The target is a transmembrane protein from Oceanospirillales, or possibly one domain of it: MTEQIEEVLQFWFGELKQGFPVTNRKKLWWFGDEKMDRLIEELFGHQVRMAIWGQLDDWSGQPRGRLALILLLDQFTRSIYRGAVDAFAGDQRAEQLCREGISNGHDTALEASERLFFYMPLEHAEEMSAQNLCVAQLEGMLCATPREQRHHIDNALDFANEHRDLIARFGRFPHRNEILSRSSTPEELAYLNQPHKRYGQ

The starting design is a minibinder of 83 residues: GRLKYYNDQWYDEDDDTDADVVNFFEFGSAPNGNLSDMIDAVAQAIVVLENDDNEDEADARQEMIAIARELLQFLQARRAALQ

This is the structural model for those sequences.
């Protein structure tokens, strides 16, 4: 259990210095790359399926275990199932894990870049209360972050505010409508017919 | 700096590694599906990068080498744990 938890975290973050990776993580974290998606499936696909099936819930007893489980459910699913409905299969459970972790202080036991991903399930939720909680947590981090590092939190806040604005406007993420077989409203179609972000999906 | 979303990808506007979206396997074989072959592919990519004398991209090349070495160590540790 502990070795598997630390393997997930070592893959995603590597060595951290002052809360952030020492190597460039842009490709791993943000770039949709087919080769990286296949690597994640080869290394972690079994664990992702176990997590979705509820077989790794005992990981949630420790801050780092909870984060690793969140990563399997929220991030690795999006890599493995890119462009398919299953990319979202872990979202409800990942949000629950995040909310519980905030309530019991597991998030504050983590490093800054780890906390950014700890809150990501809230940013991905189609619910205003989750969106508001995400922004509130990131704003709290900004106040506690040294000046040299604040741009990481500011950037995360920009994206969180964009997601929240979409939920405030539409009640859901219109860019998911096709994947989820949801009919778009005329207002959503107008939005989708302009340049817009799909956030890796 | 600020992370900027471009082509459905994030990058840091002020950390200008030149918005490098280059897969670190660019100079070597892609991973092929088993652990030993992945290790070999990453190790070969490192060799190619280390033997490239193009000074125009030396900083980007060193960053790619650092990422590849980290991945290599990860894969080697996983193989040892499975034995």
């Amino acid at each position: 259990m502990t070795e598997q938890i630390e393997e997930v975290l070592q893959f995603w973050f590597g060595e951290l210095k002052q809360g952030f990776p020492v190597t460039n993580r842009k490709k791993l974290w943000w770039f949709g790359d087919e080769k990286m998606d296949r690597l994640i499936e080869e290394l972690f696909g079994h664990q992702v399926r176990m997590a979705i099936w509820g077989q790794l819930d005992d990981w949630s007893g420790q801050p780092r275990g909870r984060l690793a489980l969140i990563l399997l459910l929220d991030q690795f699913t999006r890599s493995i199932y890119r462009g398919a409905v299953d990319a979202f299969a872990g979202d409800q459970r990942a949000e629950q894990l995040c909310r519980e972790g905030i309530s019991n202080g597991h998030d504050t036991a983590l490093e800054a870049s780890e906390r950014l991903f700890f809150y990501m399930p809230l940013e991905h939720a189609e619910e205003m209360s989750a969106q508001n909680l995400c922004v509130a947590q990131l704003e709290g981090m900004l106040c506690a972050t040294p000046r040299e590092q604040r741009h990481h939190i500011d950037n995360a806040l920009d994206f969180a505010n964009e997601h929240r604005d979409l939920i405030a406007r539409f009640g859901r993420f219109p860019h998911r409508n096709e994947i989820l077989s949801r009919s778009s409203t005329p207002e959503e179609l107008a939005y989708l017919n302009q340049p817009h972000k799909r956030y890796g999906q | 700096g600020r992370l900027k979303y471009y082509n459905d990808q994030w990058y840091d506007e002020d950390d200008d590694t030149d918005a490098d979206v280059v897969n670190f396997f660019e100079f070597g074989s892609a991973p092929n599906g088993n652990l030993s072959d992945m290790i070999d592919a990453v190790a070969q990519a490192i060799v190619v990068l280390e033997n490239d004398d193009n000074e125009d991209e030396a900083d980007a090349r060193q960053e790619m080498i650092a990422i590849a070495r980290e991945l290599l160590q990860f894969l080697q540790a996983r193989r040892a744990a499975l034995q």

The binder's third helix lies across a site that is partly hydrophobic and partly charged. Binder Leu71, Phe74 and Leu75 cover a patch formed by target Phe11, Leu39, Leu43 and Phe44. On either side, binder Glu70 pairs with target Arg25, and binder Arg78 with target Glu7. Met38, in the binder's second helix, rests against target Glu42, while the binder's strands and first helix reach the region around target Trp30 and Phe31. All complexes described here are computed, so structures and binding outcomes alike are predictions rather than measurements.

Each mutant is built on the best design so far, called the reference, and compared with it. Edits always name binder residues.

The first mutant combines Gly1→Gln, Ala66→Thr and Glu70→Tyr. Gly1 has no lasting contact. In the third helix, Ala66 grazes target Thr23, while Glu70 hydrogen-bonds to that threonine and forms a salt bridge with target Arg25. With these edits, predicted binding drops sharply. No reliable pose remains. Tyrosine cannot keep the salt bridge, which is a plausible cause, though the other edits may contribute.

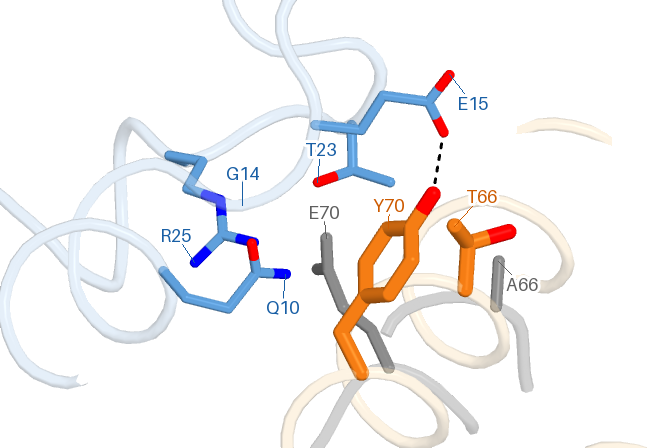
Glu70→Tyr and Ala66→Thr near target Glu15, Thr23 and Arg25, with old side chains in gray, new ones in orange and target residues in blue. Throughout, dashed lines are the polar contacts of just the one model drawn; only those that persist from model to model count as bonds in the text.

Next come Asp8→Ile, Ile67→Arg and Arg78→Lys. Loop residue Asp8 brushes target Trp30 and Arg198 through Gly200, and third-helix Ile67 brushes target Thr23 and Asn24. Arg78 forms a salt bridge with target Glu7 and hydrogen-bonds to the backbone of target Leu43. For predicted binding, the combination is strongly detrimental, and the binder can no longer be placed with confidence. Lysine keeps the charge but may not bridge both partners as arginine's broad guanidinium group does. Arginine at 67 might also be repelled by target Arg25.

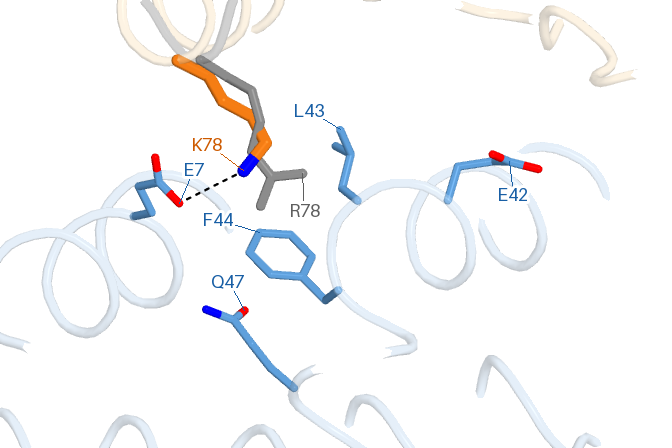
Arg78→Lys with target Glu7, Glu42, Leu43 and Phe44.

Asn7→Gly removes a loop side chain that has no regular partner on the target. Introduce it and what you get is essentially no shift in predicted binding. The pose moves and binder Tyr5 leaves target Lys197, which suggests that this contact is worth little.

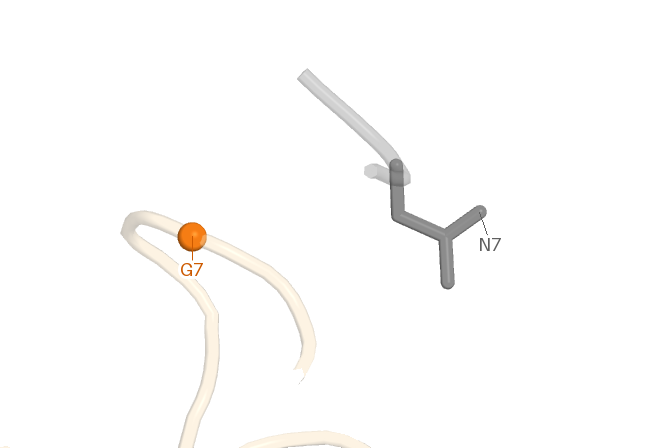
Asn7→Gly, with the old binder laid onto the new pose.

Another mutant carries Asp8→Asn, Val21→Tyr and Ile67→His. Asp8 and Ile67 make the light contacts already described, and Val21, in the first helix, sits against target Phe31. When these edits are modeled, the complex is greatly destabilized. There is no trustworthy pose to inspect. Tyrosine may be too bulky for the valine's space, or histidine too polar for position 67, but the effects cannot be separated.

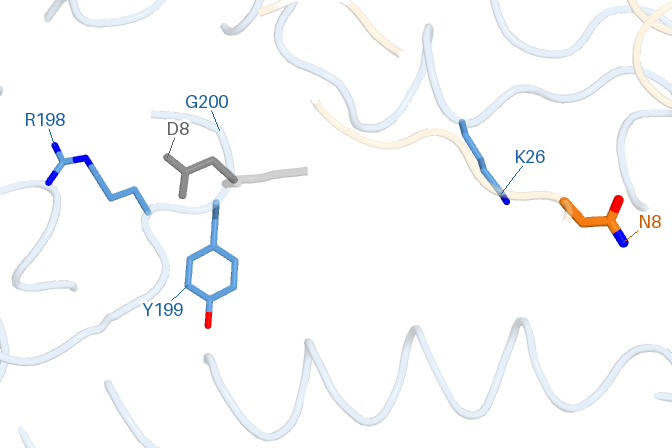
Asp8→Asn laid onto the earlier pose, near target Lys26, Arg198, Tyr199 and Gly200.

Lys4→Arg alters a first-strand residue with no persistent target contact. The prediction places it about level with the reference. The arginine skims target Trp30 and Phe159, and binder Tyr5 again leaves target Lys197 as the pose shifts. An unchanged charge and a glancing touch probably offer little.

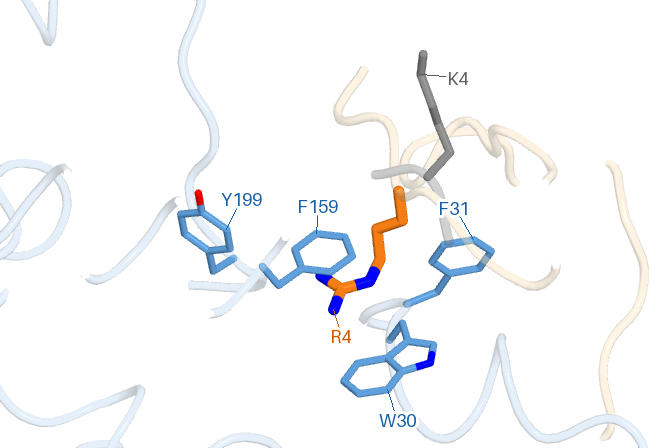
Lys4→Arg with target Trp30, Phe31, Phe159 and Tyr199.

Met38→Tyr replaces the second-helix methionine that leans on target Glu42. With this edit, modeled binding rises sharply, and the mutant becomes the reference. The tyrosine lies against target Arg38 and Leu39 and hydrogen-bonds to the Leu39 backbone. In the adjusted pose, binder Phe74 also reaches target Gln10, and binder Leu75 reaches target Leu39. Tyrosine likely suits this spot because its ring covers nonpolar atoms on the target helix while its hydroxyl can donate a hydrogen bond, which methionine's side chain cannot.

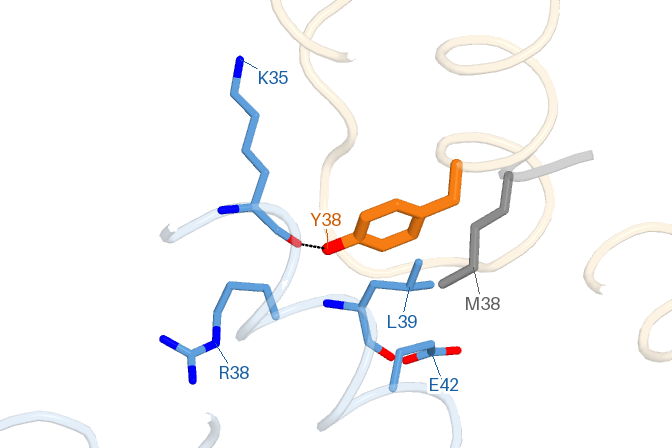
Met38→Tyr with target Lys35, Arg38, Leu39 and Glu42.

With Tyr38 carried forward, Asp8→Gly trims a loop residue that now makes no lasting contact. For predicted binding, the edit is neutral. Glycine finds no partner either. The shifted pose brings binder Arg2 into a salt bridge with target Asp158 and binder Tyr5 against target Tyr199, apparently without net benefit.

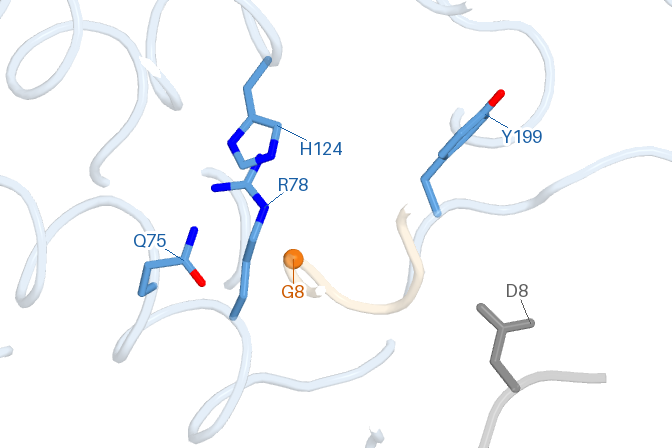
Asp8→Gly, with the old binder overlaid on the new pose near target Gln75, Arg78, His124 and Tyr199.

Tyr5→Asn shrinks a first-strand residue that grazes target Gly32 and Gly200. Introduce it and expected binding hardly moves. The asparagine still brushes Gly200, and binder Tyr11 picks up target Trp30. The ring at position 5 probably buries too little surface to be missed.

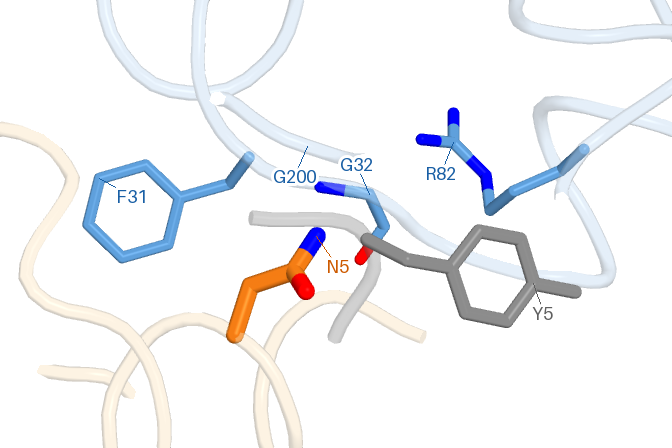
Tyr5→Asn, with the old binder overlaid on the new pose near target Phe31, Gly32, Arg82 and Gly200.

Trp10→Pro falls in the second strand, where the tryptophan has no stable target contact in this reference. When it is modeled, the stability of the complex is essentially unaffected. The pose shifts, and proline makes no contact either. Since proline usually disrupts strands, the result hints that binding depends little on this strand's exact shape.

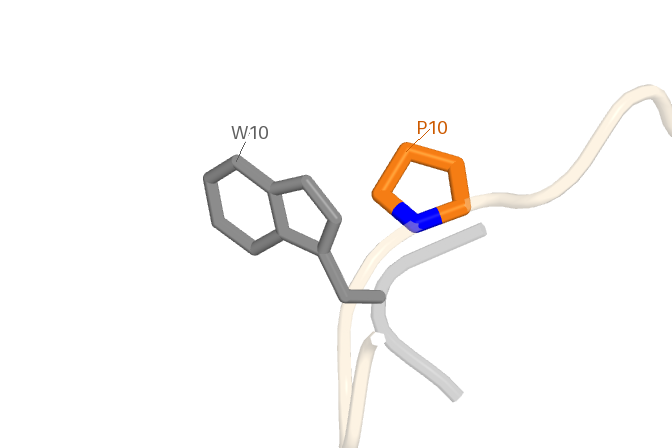
Trp10→Pro, with the old binder laid onto the new pose.

Tyr11→Phe, Ala66→Ile and Leu75→Phe arrive together. Second-strand Tyr11 rests on target Phe31, Ala66 grazes target Thr23, and Leu75 fits against target Leu39 and Leu43. The prediction places this mutant far below the reference. The binder adopts a different pose, in which its Phe11 has no partner, its Ile66 presses on target Thr23, and its Phe75 meets target Glu7 instead of the leucines. A rigid ring may fit poorly where Leu75 sat, although no edit is tested alone.

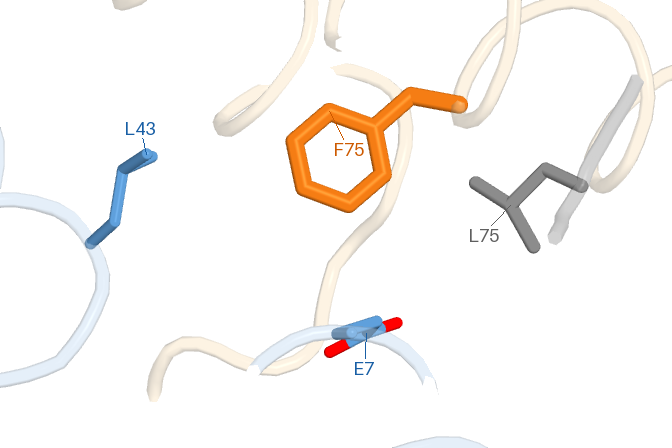
Leu75→Phe, with the old binder overlaid on the new pose near target Glu7 and Leu43.

Leu3→Lys puts a charge on a first-strand position that lies against target Trp30. With this edit, computed binding holds steady. The pose moves and the lysine has no lasting contact, so the leucine's packing seems dispensable.

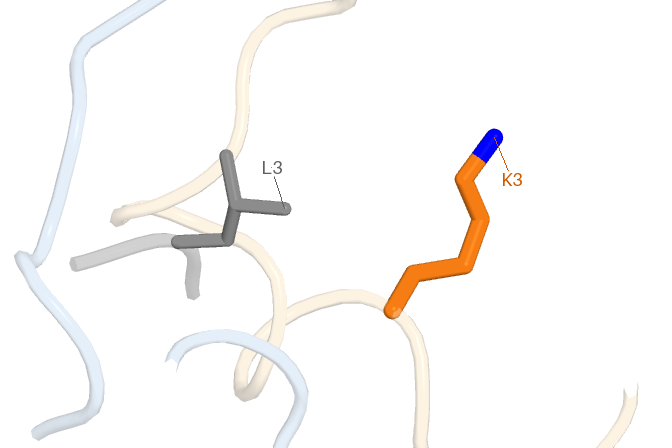
Leu3→Lys, with the old binder superimposed on the new pose.

Gly1→Leu adds a hydrophobic side chain at the binder's N-terminus, which lightly touches target Trp30 and Tyr199. For modeled binding, the edit is neutral. The leucine settles nowhere on the target, perhaps because the chain end is too mobile.

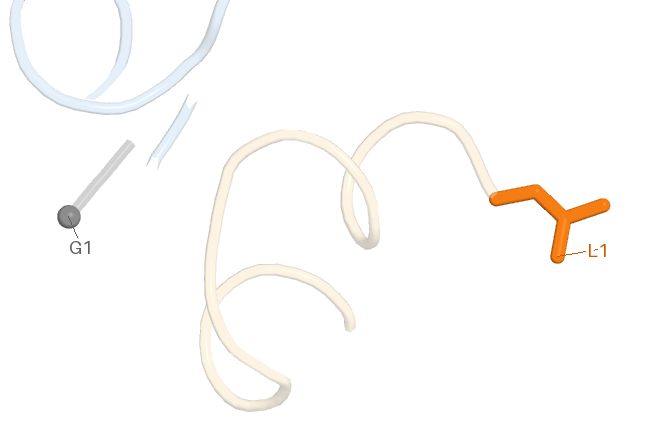
Gly1→Leu, with the old binder laid onto the new pose.

The next mutant joins Asn23→Tyr, Glu70→Asn and Arg78→His. First-helix Asn23 touches target Lys27 and hydrogen-bonds to target Asp33. Glu70 engages target Arg25, Thr23 and the Glu15 backbone, and Arg78 holds target Glu7 and Leu43. Introduce these edits and what you get is a steep decline in predicted binding, with no dependable pose. The shorter, largely uncharged replacements at 70 and 78 probably break the salt bridges flanking the hydrophobic patch. That agrees with the earlier mutants at these positions, though each carries other edits too.

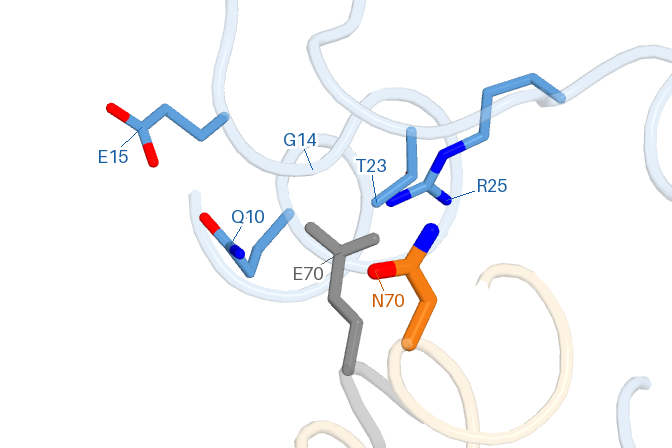
Glu70→Asn laid onto the earlier pose, near target Glu15, Thr23 and Arg25.

Tyr6→Gln changes a first-strand residue without a regular target partner. When it is modeled, the complex is about as stable as before. Glutamine also stays unengaged. As the pose shifts, binder Asp8 replaces binder Tyr11 against target Phe31, and binder Tyr38 leaves target Arg38, suggesting that neither lost contact is essential.

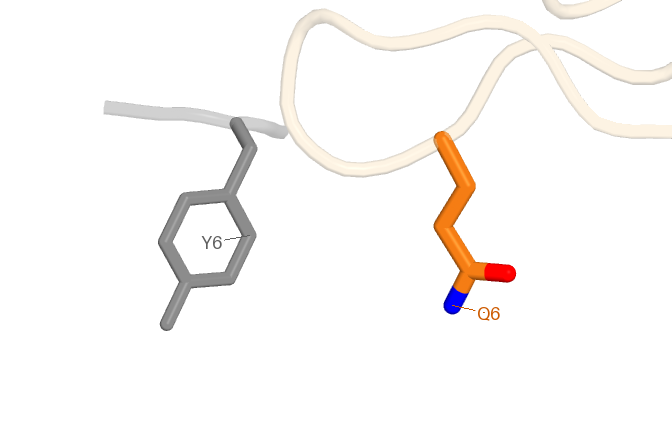
Tyr6→Gln, with the old binder superimposed on the new pose.

Ile67→Phe enlarges a third-helix residue that now sits against target Asn24. The prediction places it above the reference, so Phe67 is carried forward with Tyr38. The ring lies on target Arg25 and Leu28, and the shifted pose brings binder Tyr5 to target Lys197 and Tyr199, and binder Gln9 to target Trp30. Phenylalanine likely helps by reaching the leucine and the nonpolar stem of the arginine. The more polar arginine and histidine tried here earlier may suit that surface less well, but both came with other edits.

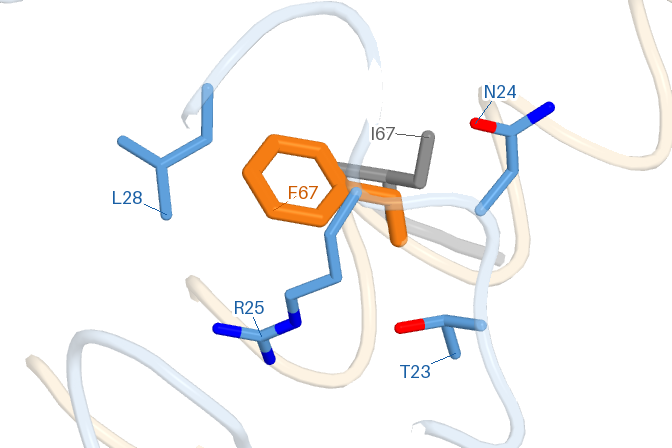
Ile67→Phe with target Thr23, Asn24, Arg25 and Leu28.

Phe27→Leu alters a first-helix residue that has no consistent target contact in the new reference. With this edit, predicted binding holds steady. Leucine makes no contact either, and binder Tyr5 slips off target Tyr199. In this pose, either hydrophobic side chain appears to serve.

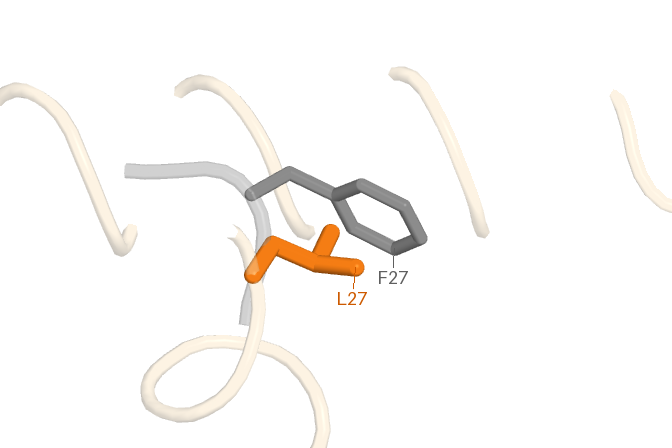
Phe27→Leu in close-up.

Tyr5→Arg, Asn7→Gly and Asp8→Gly rework the first strand and the loop after it. Here Tyr5 rests on target Phe159, Lys197 and Tyr199, and Asp8 also meets Tyr199. Asn7 touches target Trp29 and Trp30 and hydrogen-bonds to the Trp29 backbone. For predicted binding, the set is neutral. None of the new residues keeps a stable contact, so the contacts alone do not explain the result. This region probably lies near the target without holding it firmly.

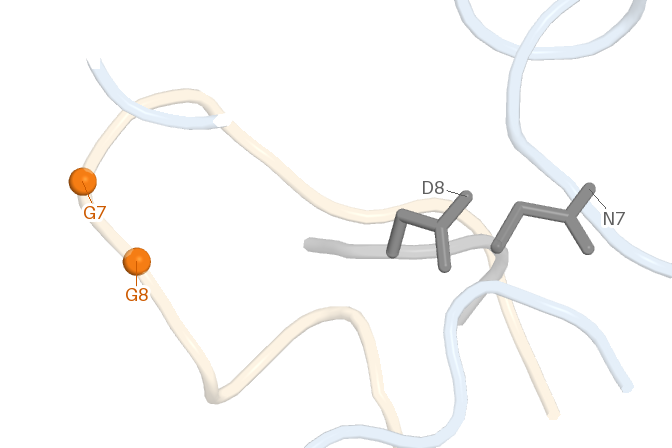
Asn7→Gly and Asp8→Gly, with the old binder laid onto the new pose.

Asp16→Val, Asn23→Phe and Ala81→Arg sit in a loop, the first helix and the third helix, respectively, and none of the old residues has a lasting target contact in this reference. Introduce them and what you get is an improvement in predicted binding, so all three are kept. Arg81 forms a salt bridge with target Glu7, Val16 grazes target Phe31, and Phe23 has no partner. The pose shifts, pairing binder Asp20 with target Lys27 and setting binder Phe24 against target Lys27 and Phe31, while binder Tyr5 loses target Lys197 and Tyr199, and binder Gln9 loses target Trp30. The Arg81 salt bridge and the closer first helix are both plausible causes, and no single edit can take the credit.

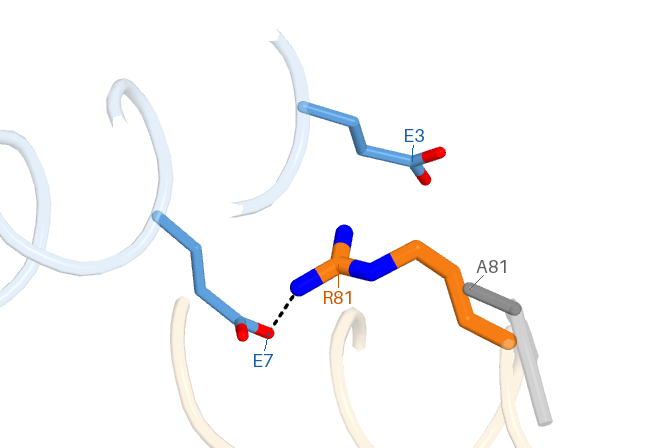
Ala81→Arg with target Glu3 and Glu7.

The best design overall carries Asp16→Val, Asn23→Phe, Met38→Tyr, Ile67→Phe and Ala81→Arg. It has a confidently modeled interface and is predicted to bind far better than the start.

Its sequence is: GRLKYYNDQWYDEDDVTDADVVFFFEFGSAPNGNLSDYIDAVAQAIVVLENDDNEDEADARQEMIAFARELLQFLQARRARLQ

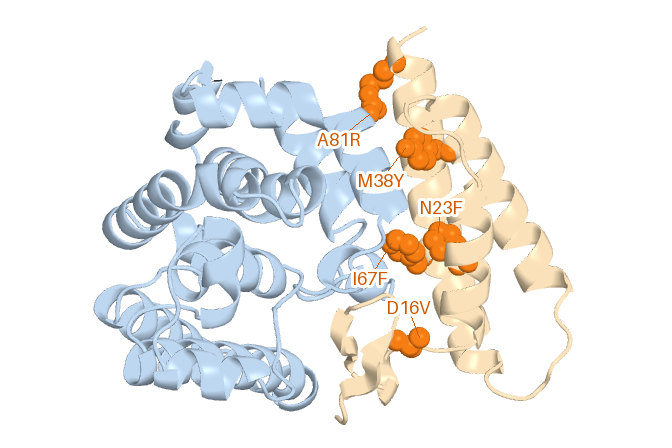
The whole final complex, with the target in pale blue, the binder in pale orange and side chains that differ from the start as orange spheres.

Against this target, the predictions favor a helix with a hydrophobic center and charged flanks. Binder Leu71, Phe74 and Leu75 cover target Phe11, Leu39 and Leu43. On one side, a glutamate at binder position 70 engages target Arg25, Thr23 and the Glu15 backbone. On the other, arginines at 78 and 81 pair with target Glu7. The clearest evidence, from single edits, supports aromatic side chains beside this core: a tyrosine at 38 that covers target Leu39 and bonds to its backbone, and a phenylalanine at 67 that reaches target Arg25 and Leu28. The first helix extends the final interface, with binder Asp20 and Phe24 on target Lys27, and binder Phe27 now against target Lys35, Met36 and Leu39.

The predictions are largely indifferent to the single edits tried in the binder's first ten residues, where contacts come and go. They disfavor mutants that replace Glu70 or Arg78, put a large ring at 21 or 75, or place a polar side chain at 67, although each of these warnings rests on combined edits.